# Tuning a minibinder against a Legionella heme NO-binding protein

The starting design is a 66-residue minibinder with three helices, set against a heme NO-binding domain-containing protein from Legionella. Its third helix lies along a largely hydrophobic stretch of the target, while the other two touch the margins.

Target sequence: MKGIIFNEFLNFVEKSESYTLVDQIIMDSHLKSNGAYTSIGTYAPEELFQLVKALAMKNGKPTSMILQEYGEYLFEVFAKKYPQFFREKKSVFQFLEALETHIHFGVKKLYDHTELPHFECQYHSQKQMEMIYTSSRPLADFAEGLIRGCIKYHKENMTIVRENLPAKTGFKVRFVLTKGDPDE

Starting binder: DDDDEDDEIIRLARYVLKNMNQYSSEEFERRMARLLRRAERRGPRARRAREFIQSIMFYLLVFGDR

Here is the predicted structure of the unmutated complex.
Amino acid sequence: MKGIIFNEFLNFVEKSESYTLVDQIIMDSHLKSNGAYTSIGTYAPEELFQLVKALAMKNGKPTSMILQEYGEYLFEVFAKKYPQFFREKKSVFQFLEALETHIHFGVKKLYDHTELPHFECQYHSQKQMEMIYTSSRPLADFAEGLIRGCIKYHKENMTIVRENLPAKTGFKVRFVLTKGDPDE
Amino acid sequence: DDDDEDDEIIRLARYVLKNMNQYSSEEFERRMARLLRRAERRGPRARRAREFIQSIMFYLLVFGDR
């Protein structure tokens, strides 16, 4: 996992809580990195879960809620830092469909990389899309947060229904995204 | 011909992606950014190539290890 993900998590904690809490969660997490991340460096994804767990113990929020809030925050940050990645897609469904298509042809066909999440999208109607998330890592809450950030970015009224699916190994989650009624 | 230009940029981007482990993270990002700028200069004729590079870069930025 790239160092920018960890640095933005620490920025998220500072902005939503305090700088003092950032220092405390680093001390409590016993990180191999010691909380010192370069944005282009690569670090174990387990360090994110260690930071999230330490934050949960300090603020009393469930780890699932922290991961969802962080995913939403991170999408907003990346939309500002990398606007070129976002401005071609005009809707949430367009964004997710393009992501699935190009990952399938770009990453999956060139790499047998089991650590990276898989996304499968299927329209049920013009107002409803199903997305199947599959990964060896427990990042479904983070992925849900990213989807909520995407919804906010496109200013859409949309609901997410989530269901954990059986998996022999790793994690499999169904998200059903439905366009809501106006003014809700 | 428009499909050929789009396909050329996508083919080059796939080559860079296939050889990703042979580059530093900085070199990989620089090579992909050059291809994205090439696709941007071609305007509507290279929309597929832009979407490909943008989606791959977003995915690797968020979930990638390199």
């Amino acid at each position: 996992m790239k160092g920018i993900i960890f640095n933005e998590f620490l920025n998220f904690v500072e902005k939503s809580e305090s700088y003092t809490l950032v220092d405390q969660i680093i001390m409590d997490s016993h990180l191999k990195s010691n909380g010192a991340y370069t944005s282009i460096g690569t670090y174990a994804p387990e360090e994110l879960f260690q930071l999230v767990k330490a934050l949960a113990m300090k603020n009393g929020k469930p780890t699932s809620m922290i991961l969802q809030e962080y995913g939403e925050y991170l999408f907003e940050v990346f939309a500002k830092k990398y606007p070129q990645f976002f401005r071609e897609k005009k809707s949430v469904f367009q964004f997710l469909e393009a992501l699935e298509t190009h990952i399938h042809f770009g990453v999956k066909k060139l790499y047998d990389h089991t650590e990276l999440p898989h996304f499968e999208c299927q329209y049920h109607s013009q107002k409803q899309m199903e997305m199947i998330y599959t990964s060896s890592r427990p990042l479904a809450d983070f992925a849900e947060g990213l989807i909520r950030g995407c919804i906010k970015y496109h200013k859409e009224n949309m609901t997410i229904v989530r269901e954990n699916l059986p998996a022999k190994t790793g994690f499999k989650v169904r998200f059903v995204l439905t366009k809501g009624d106006p003014d809700e | 011909d428009d499909d050929d230009e789009d396909d050329e940029i996508i083919r080059l981007a796939r080559y860079v992606l296939k050889n990703m482990n042979q580059y530093s993270s900085e070199e990989f990002e620089r090579r992909m950014a050059r291809l994205l700028r090439r696709a941007e200069r071609r305007g509507p004729r290279a929309r597929r190539a832009r979407e490909f590079i943008q989606s791959i870069m977003f995915y690797l930025l968020v979930f990638g290890d390199r």

On the third helix, the binder's Phe58, Tyr59, Val62 and Phe63 meet target side chains that include Phe75, Phe78, Phe119 and Phe142. Just past the helix, binder Asp65 forms a salt bridge with target Arg137.

Every structure and binding change described here is a computational prediction, not an experimental observation. Each variant makes one or two swaps in the incumbent, the best binder design so far.

## 1. Gln54Gly

Gln54, on the third helix, rests against the target's Gln84 and Phe85 and hydrogen-bonds to the Gln84 backbone. With glycine here, the variant is superior by the score and becomes the incumbent.

Glycine only grazes the target, but binder Leu36 now reaches target Phe85, and binder Glu51 gains a backbone hydrogen bond to target Lys89. Removing the side chain may let its neighbors settle closer.

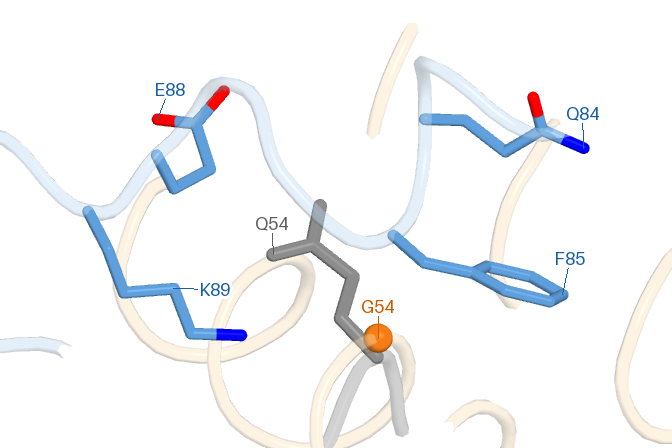
Gln54Gly, with the old side chain in gray, the new residue in orange and the target's Gln84, Phe85, Glu88 and Lys89 in blue. In every panel, a dashed line is a polar contact in that particular model; the text goes by what most predictions agree on, which may be fewer bonds.

## 2. Arg14Tyr

In the first helix, Arg14 leans on target Phe105 and hydrogen-bonds to its backbone. The tyrosine variant is expected to be a weaker binder.

The ring bonds to the backbone of target Gly106 instead and touches target Lys109 and Leu110, while binder Leu17 loses its hold on target Gly106 and Val107. The new contacts seem to come at the price of shifting the helix.

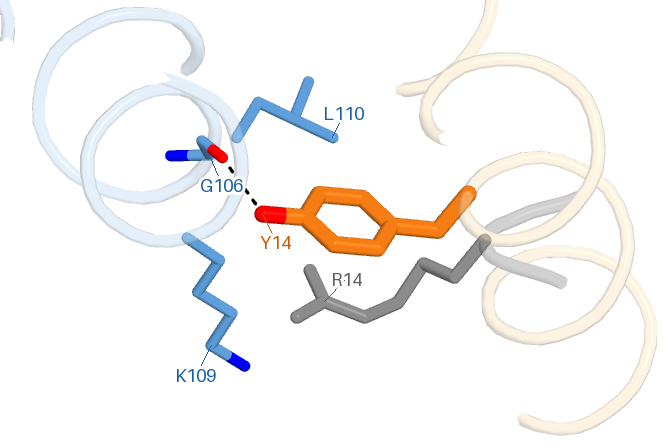
Arg14Tyr beside target Gly106, Lys109 and Leu110, with the old binder overlaid on the new pose.

## 3. Phe52Trp + Phe63Asp

Both swaps fall on the third helix, where Phe52 lies against target His102 and Gly106, and Phe63 nestles among target Pro117, Phe119, Phe142 and Leu146. This variant is far inferior by the score.

The binder cannot be placed reliably, so there are no new contacts to read. Burying a carboxylate in a greasy pocket is a plausible cause, though the bulkier tryptophan may contribute.

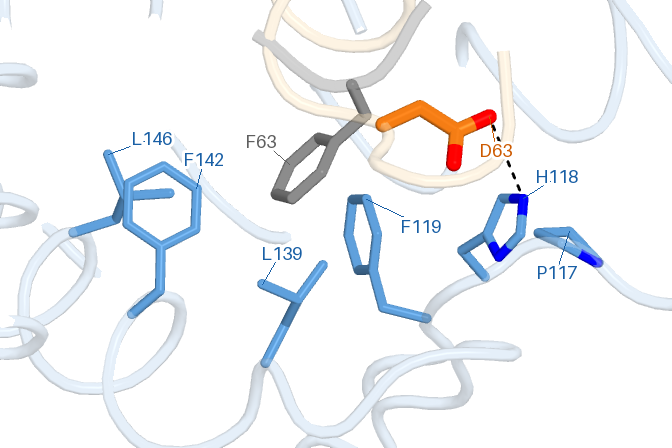
Phe63Asp with the target's Pro117, Phe119, Phe142 and Leu146.

## 4. Gly54Ile + Leu61Trp

Gly54 hardly meets the target, while Leu61, two turns along, touches target Lys2, Phe78 and Tyr82. Enlarging both is expected to give a much weaker binder.

Ile54 reaches target Tyr82 and Phe85, and Trp61 contacts target Lys2, Phe78 and Lys81, but binder Leu36 comes away from target Gln84 and Phe85. The added bulk may prop the interface open, with either swap or both responsible.

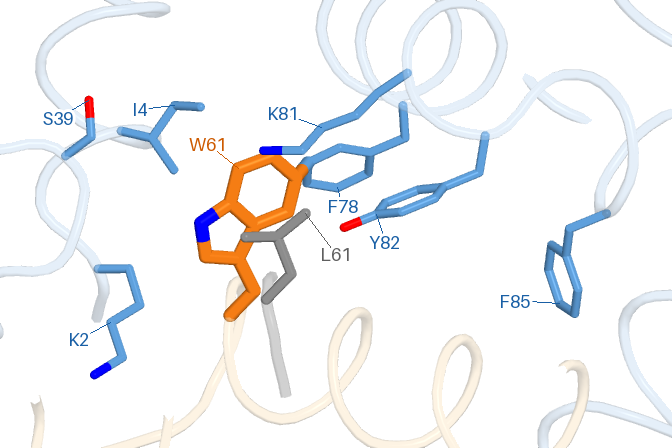
Leu61Trp among target Lys2, Phe78, Lys81, Tyr82 and Phe85.

## 5. Phe52His

This swap changes only Phe52, the ring covering target His102 and Gly106. By the score, the result is far inferior.

Histidine hydrogen-bonds to target His102 but leaves Gly106, and the binder's Arg14 and Leu17 lose contacts nearby. Glycine leaves a flat patch on the target helix, which a broad, nonpolar ring probably covers better than a smaller, polar one.

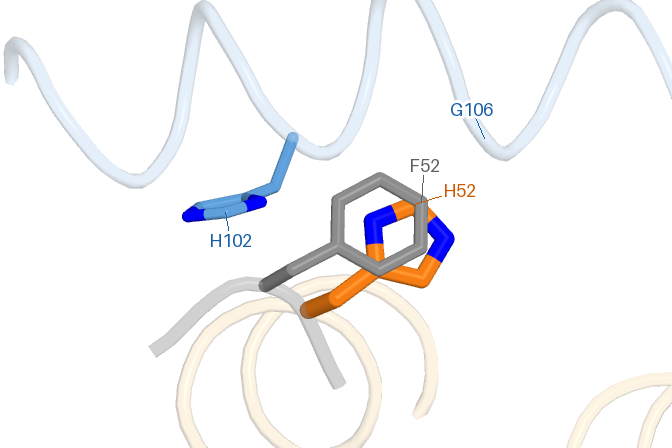
Phe52His next to the target's His102 and Gly106.

## 6. Gly54Glu

Gly54, which just brushes target Phe85 and Lys89, becomes glutamate. The expectation is a weaker binder than the incumbent.

Glu54 touches target Phe85 and forms a salt bridge with target Arg87, yet binder Leu36 again loses target Gln84 and Phe85. Glycine now outranks both glutamine and glutamate, suggesting that close approach matters more here than an extra polar contact.

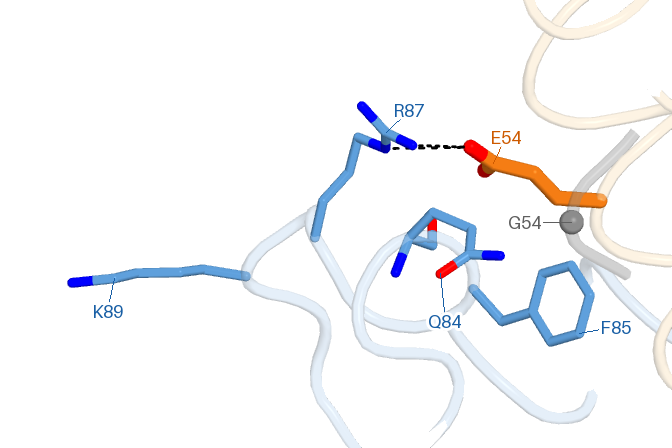
Gly54Glu with target Gln84, Phe85, Arg87 and Lys89.

## 7. Ser55Phe

Midway along the third helix, Ser55 hydrogen-bonds to target Lys89 and sits against target Leu99 and His102. Phenylalanine in its place is inferior by the score.

The ring adds contacts with target Phe95 and Ala98 but gives up the hydrogen bond, and binder Leu17 slips off target Gly106 and Val107. A large side chain apparently fits only by disturbing the packing elsewhere.

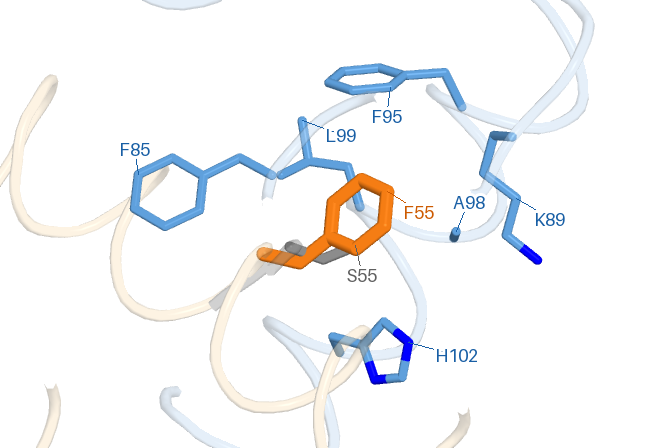
Ser55Phe amid target Lys89, Phe95, Ala98, Leu99 and His102.

## 8. Arg14Tyr + Glu51Asp

Arg14 bonds to the backbone of target Phe105. Glu51, early in the third helix, touches target Glu88 and hydrogen-bonds to target Lys89 and Gln94. Together, the swaps are expected to make a weaker binder.

Asp51 trades the Gln94 bond for a salt bridge with target Lys89, while Tyr14 repeats its earlier contacts and binder Leu17 again loses its own. The tyrosine is unfavorable alone, and the aspartate does not rescue it.

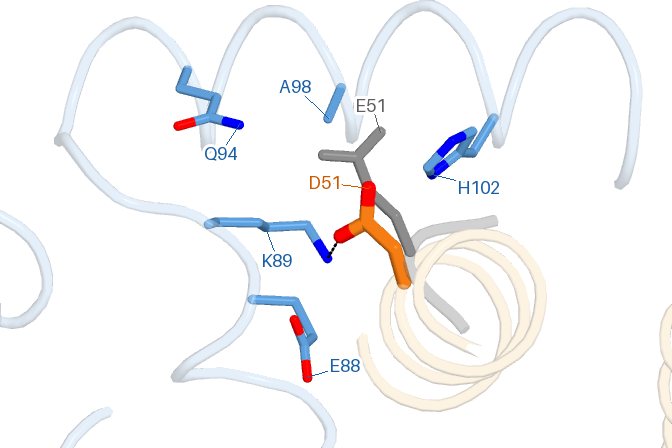
Glu51Asp near target Glu88, Lys89, Gln94 and His102.

## 9. Met57His + Val62Ile

On the third helix, Met57 rests on target Phe85, and Val62 on target Phe78 and Phe142. The score places this variant as inferior.

Both new residues keep those partners, and Ile62 also reaches target Leu146, though binder Leu36 loses target Phe85. Polar histidine may suit that ring less well than methionine does, but this pair alone cannot separate the effects.

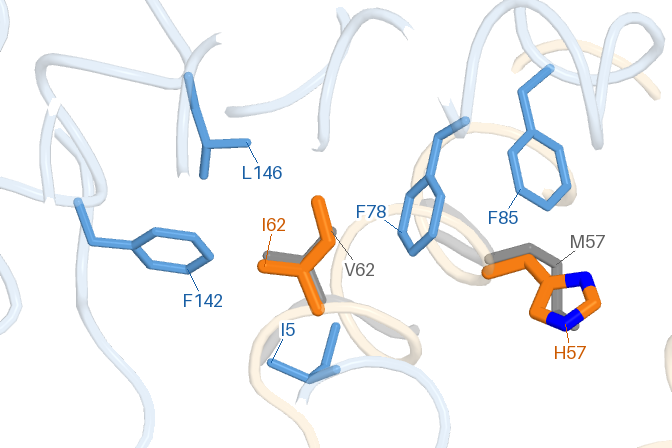
Met57His + Val62Ile with target Phe78, Phe85, Phe142 and Leu146.

## 10. Phe52Leu

Leucine replaces the ring lying over target His102 and Gly106, keeping the position hydrophobic. This variant is expected to be a much weaker binder.

Like histidine, leucine retains target His102 and misses Gly106, and binder Arg14 lets go of target Phe105. Being nonpolar is evidently not enough, and phenylalanine's reach and flat shape probably matter too.

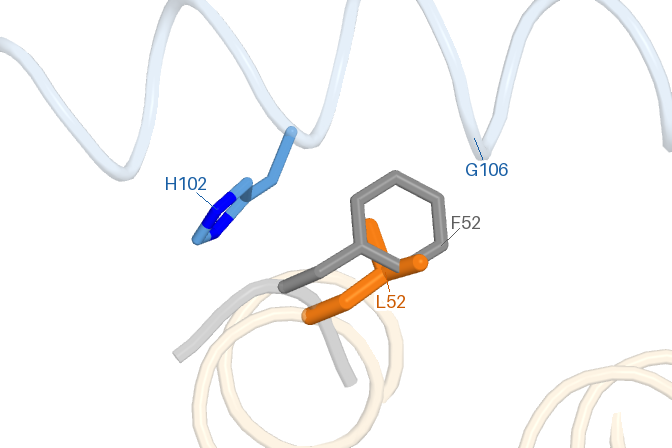
Phe52Leu against target His102 and Gly106.

## 11. Glu26Tyr + Phe58Met

Glu26, on the second helix, touches target Ile40, while Phe58 sits among target Phe75, Phe86, Phe95 and Leu99. The double swap is inferior by the score.

Tyr26 finds no lasting partner. Met58 stays in the pocket but exchanges target Phe75 for Phe85. Taking a ring out of an aromatic cluster could explain the decline, although neither swap is tested alone.

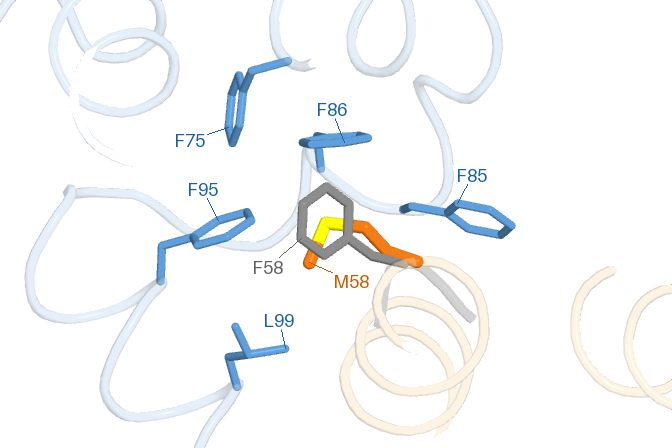
Phe58Met among the target's Phe75, Phe85, Phe86, Phe95 and Leu99.

## 12. Leu17Glu

Leu17 extends from the first helix onto target Gly106 and Val107. With glutamate there, the design is expected to be a weaker binder.

Glu17 keeps both contacts and adds a hydrogen bond to the target's Val107 backbone. However, binder Arg14 loses target Phe105, and binder Phe52 loses target Gly106. The new bond probably cannot repay those losses and the cost of partly burying a charge.

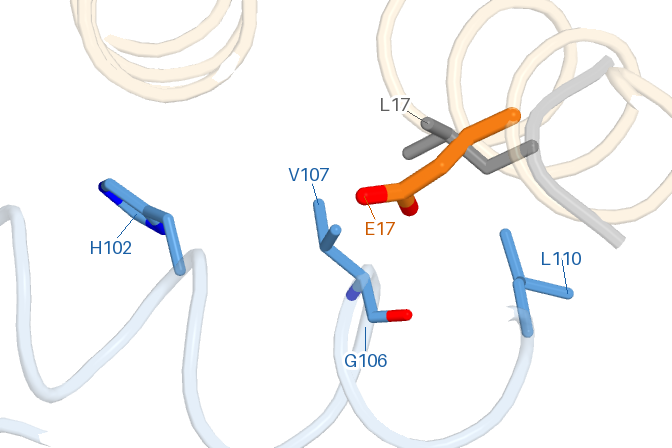
Leu17Glu beside target His102, Gly106, Val107 and Leu110.

## 13. Ala33Met + Glu51Ser

Ala33, on the second helix, has no consistent contact with the target, whereas Glu51 meets target Glu88, Lys89 and Gln94. This variant is superior by the score, and both swaps carry forward in the new incumbent.

Met33 reaches target Gln84 and Phe85. Ser51 keeps the backbone hydrogen bond to target Lys89 and gains a bond to target His102. The benefit could come from added nonpolar packing, from removing a negative charge near target Glu88, or from both.

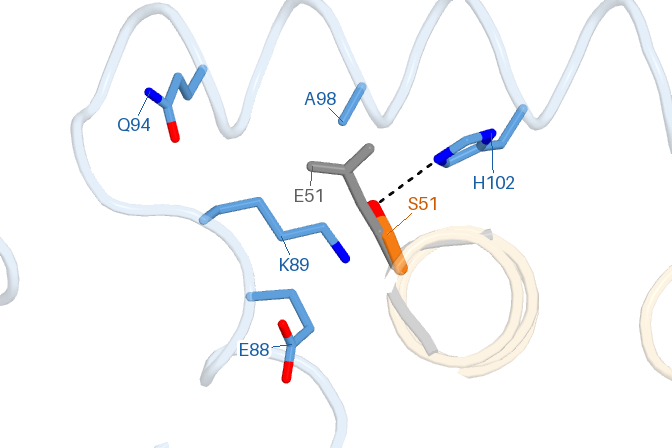
Glu51Ser with target Glu88, Lys89, Gln94 and His102.

## 14. Ile56Ala + Met57Val

In the middle of the third helix, Ile56 contacts target His102 and Val107, and Met57 contacts target Phe85. Shortening both gives a design inferior by the score to the new incumbent.

Val57 still meets target Phe85, but Ala56 only skims target Ile103 and Val107, and the first helix's contacts rearrange. A gap at position 56 is a likely cost, though valine's poor fit for helices may add to it.

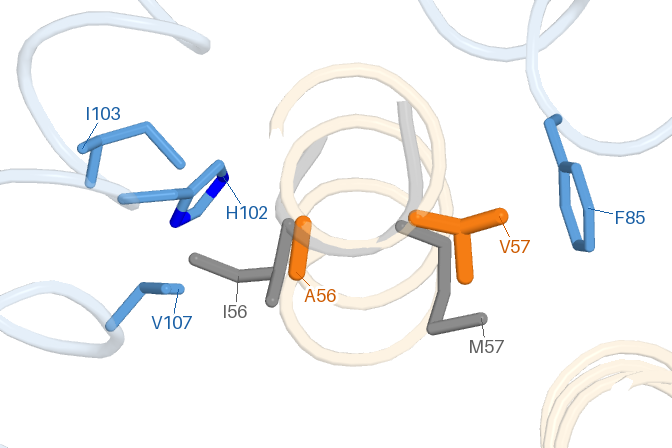
Ile56Ala + Met57Val near target Phe85, His102, Ile103 and Val107.

## 15. Val62Ile

Val62, lodged against target Phe78 and Phe142, now becomes isoleucine with no accompanying swap. The variant is about level by the score, so the incumbent stays.

The extra carbon again reaches target Leu146, apparently tolerated without being useful. That points toward Met57His as the liability in variant 9, although the incumbent has since changed.

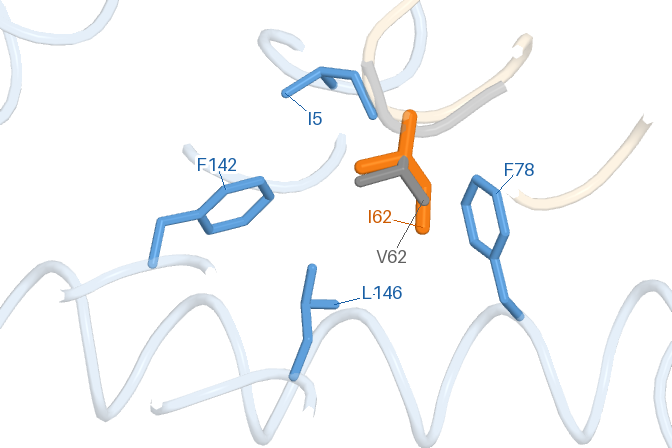
Val62Ile among target Ile5, Phe78, Phe142 and Leu146.

## 16. Leu36Ala + Met57Asp

Leu36 on the second helix and Met57 on the third both press on target Phe85, and Leu36 also touches target Gln84. Replacing them is expected to yield a far weaker binder.

No trustworthy arrangement of the complex emerges. The pair presumably strips nonpolar cover from target Phe85 and puts a charge beside it, but each swap's share is unknown.

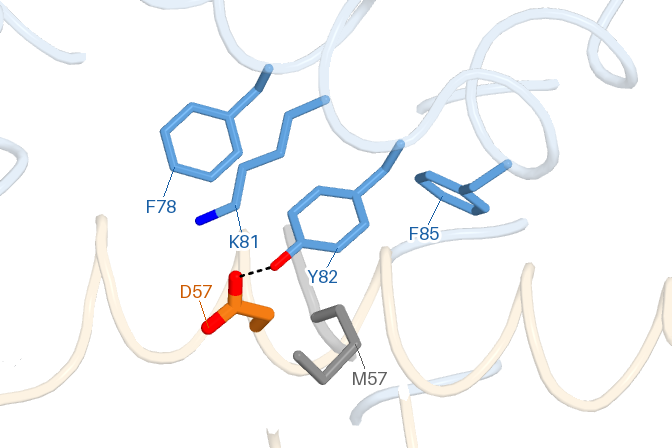
Met57Asp with the target's Phe78, Lys81, Tyr82 and Phe85.

## 17. Leu17Ile

In this incumbent, Leu17 of the first helix touches target Gly106. Isoleucine leaves the score essentially unchanged and is not adopted.

The branched side chain contacts target Val107 instead. Set beside the glutamate result, this suggests that nonpolar character matters more here than exact shape.

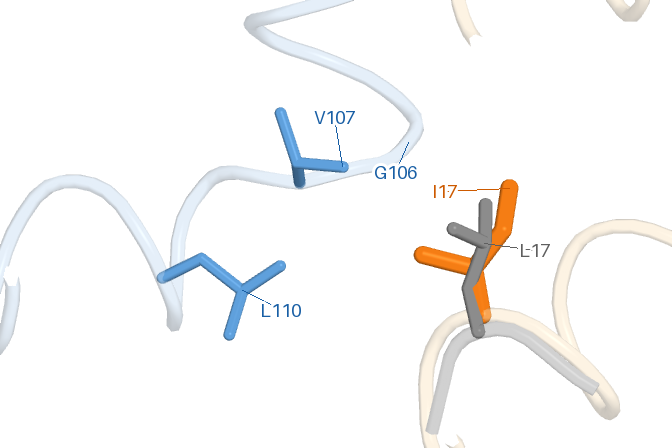
Leu17Ile next to target Gly106, Val107 and Leu110.

## 18. Ser55Asp

Ser55 still hydrogen-bonds to target Lys89 and lies against target Leu99 and His102. The aspartate variant is expected to bind about as strongly, and the incumbent is retained.

Asp55 forms a salt bridge with target Lys89 and a hydrogen bond to target His102, while binder Ser51 loses its own bond to that histidine. A compact polar residue seems to fit, with gains and losses roughly canceling.

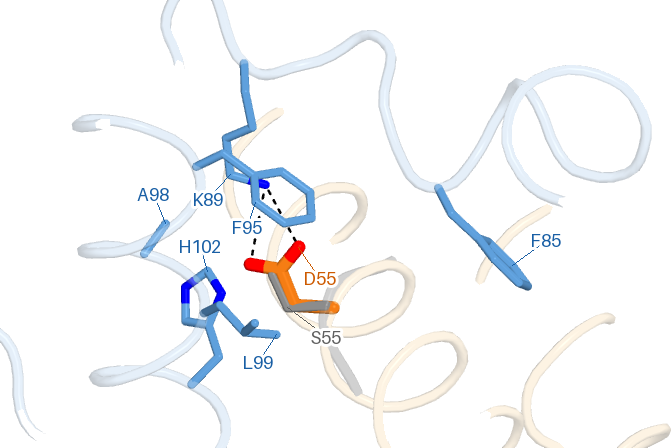
Ser55Asp amid target Lys89, Phe95, Leu99 and His102.

## What this target wants from a binder

The best design overall is variant 13, carrying Ala33Met + Glu51Ser + Gln54Gly. It is far superior to the start by the score, and its interface is predicted with confidence.

Final binder: DDDDEDDEIIRLARYVLKNMNQYSSEEFERRMMRLLRRAERRGPRARRARSFIGSIMFYLLVFGDR

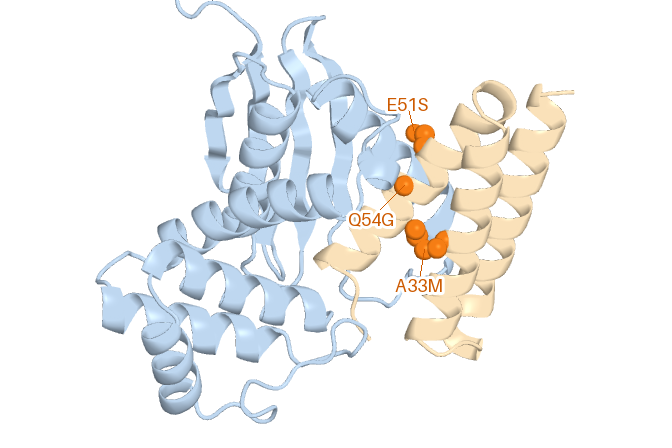
The whole final complex, with the target in pale blue, the binder in pale orange and the side chains changed from the start as orange spheres.

The predictions favor a hydrophobic third helix as the core of the interface. The clearest case is binder Phe52 over target His102 and Gly106, where neither histidine nor leucine can stand in. Binder Ile56, Phe58, Leu61 and Phe63 also look worth keeping, though the evidence comes from paired swaps, and position 62 accepts valine or isoleucine. Binder Tyr59 and Asp65 make contacts in both the first and final designs but are never varied.

Around target Phe85, the predictions favor nonpolar cover from the binder's Met33, Leu36 and Met57, with glycine leaving room at position 54. Near target Lys89 and His102, compact polar residues do well: serine at binder position 51, introduced together with Met33, and serine or aspartate at 55. On the first helix, arginine is preferred to tyrosine at 14, and either leucine or isoleucine suits 17.

The changes to avoid, by these predictions, are bulk at binder positions 54 and 55, charges in place of hydrophobic contacts, and smaller residues at the aromatic anchors. Several inferior variants gain a hydrogen bond or salt bridge, so a new contact is best judged alongside what the rest of the interface gives up.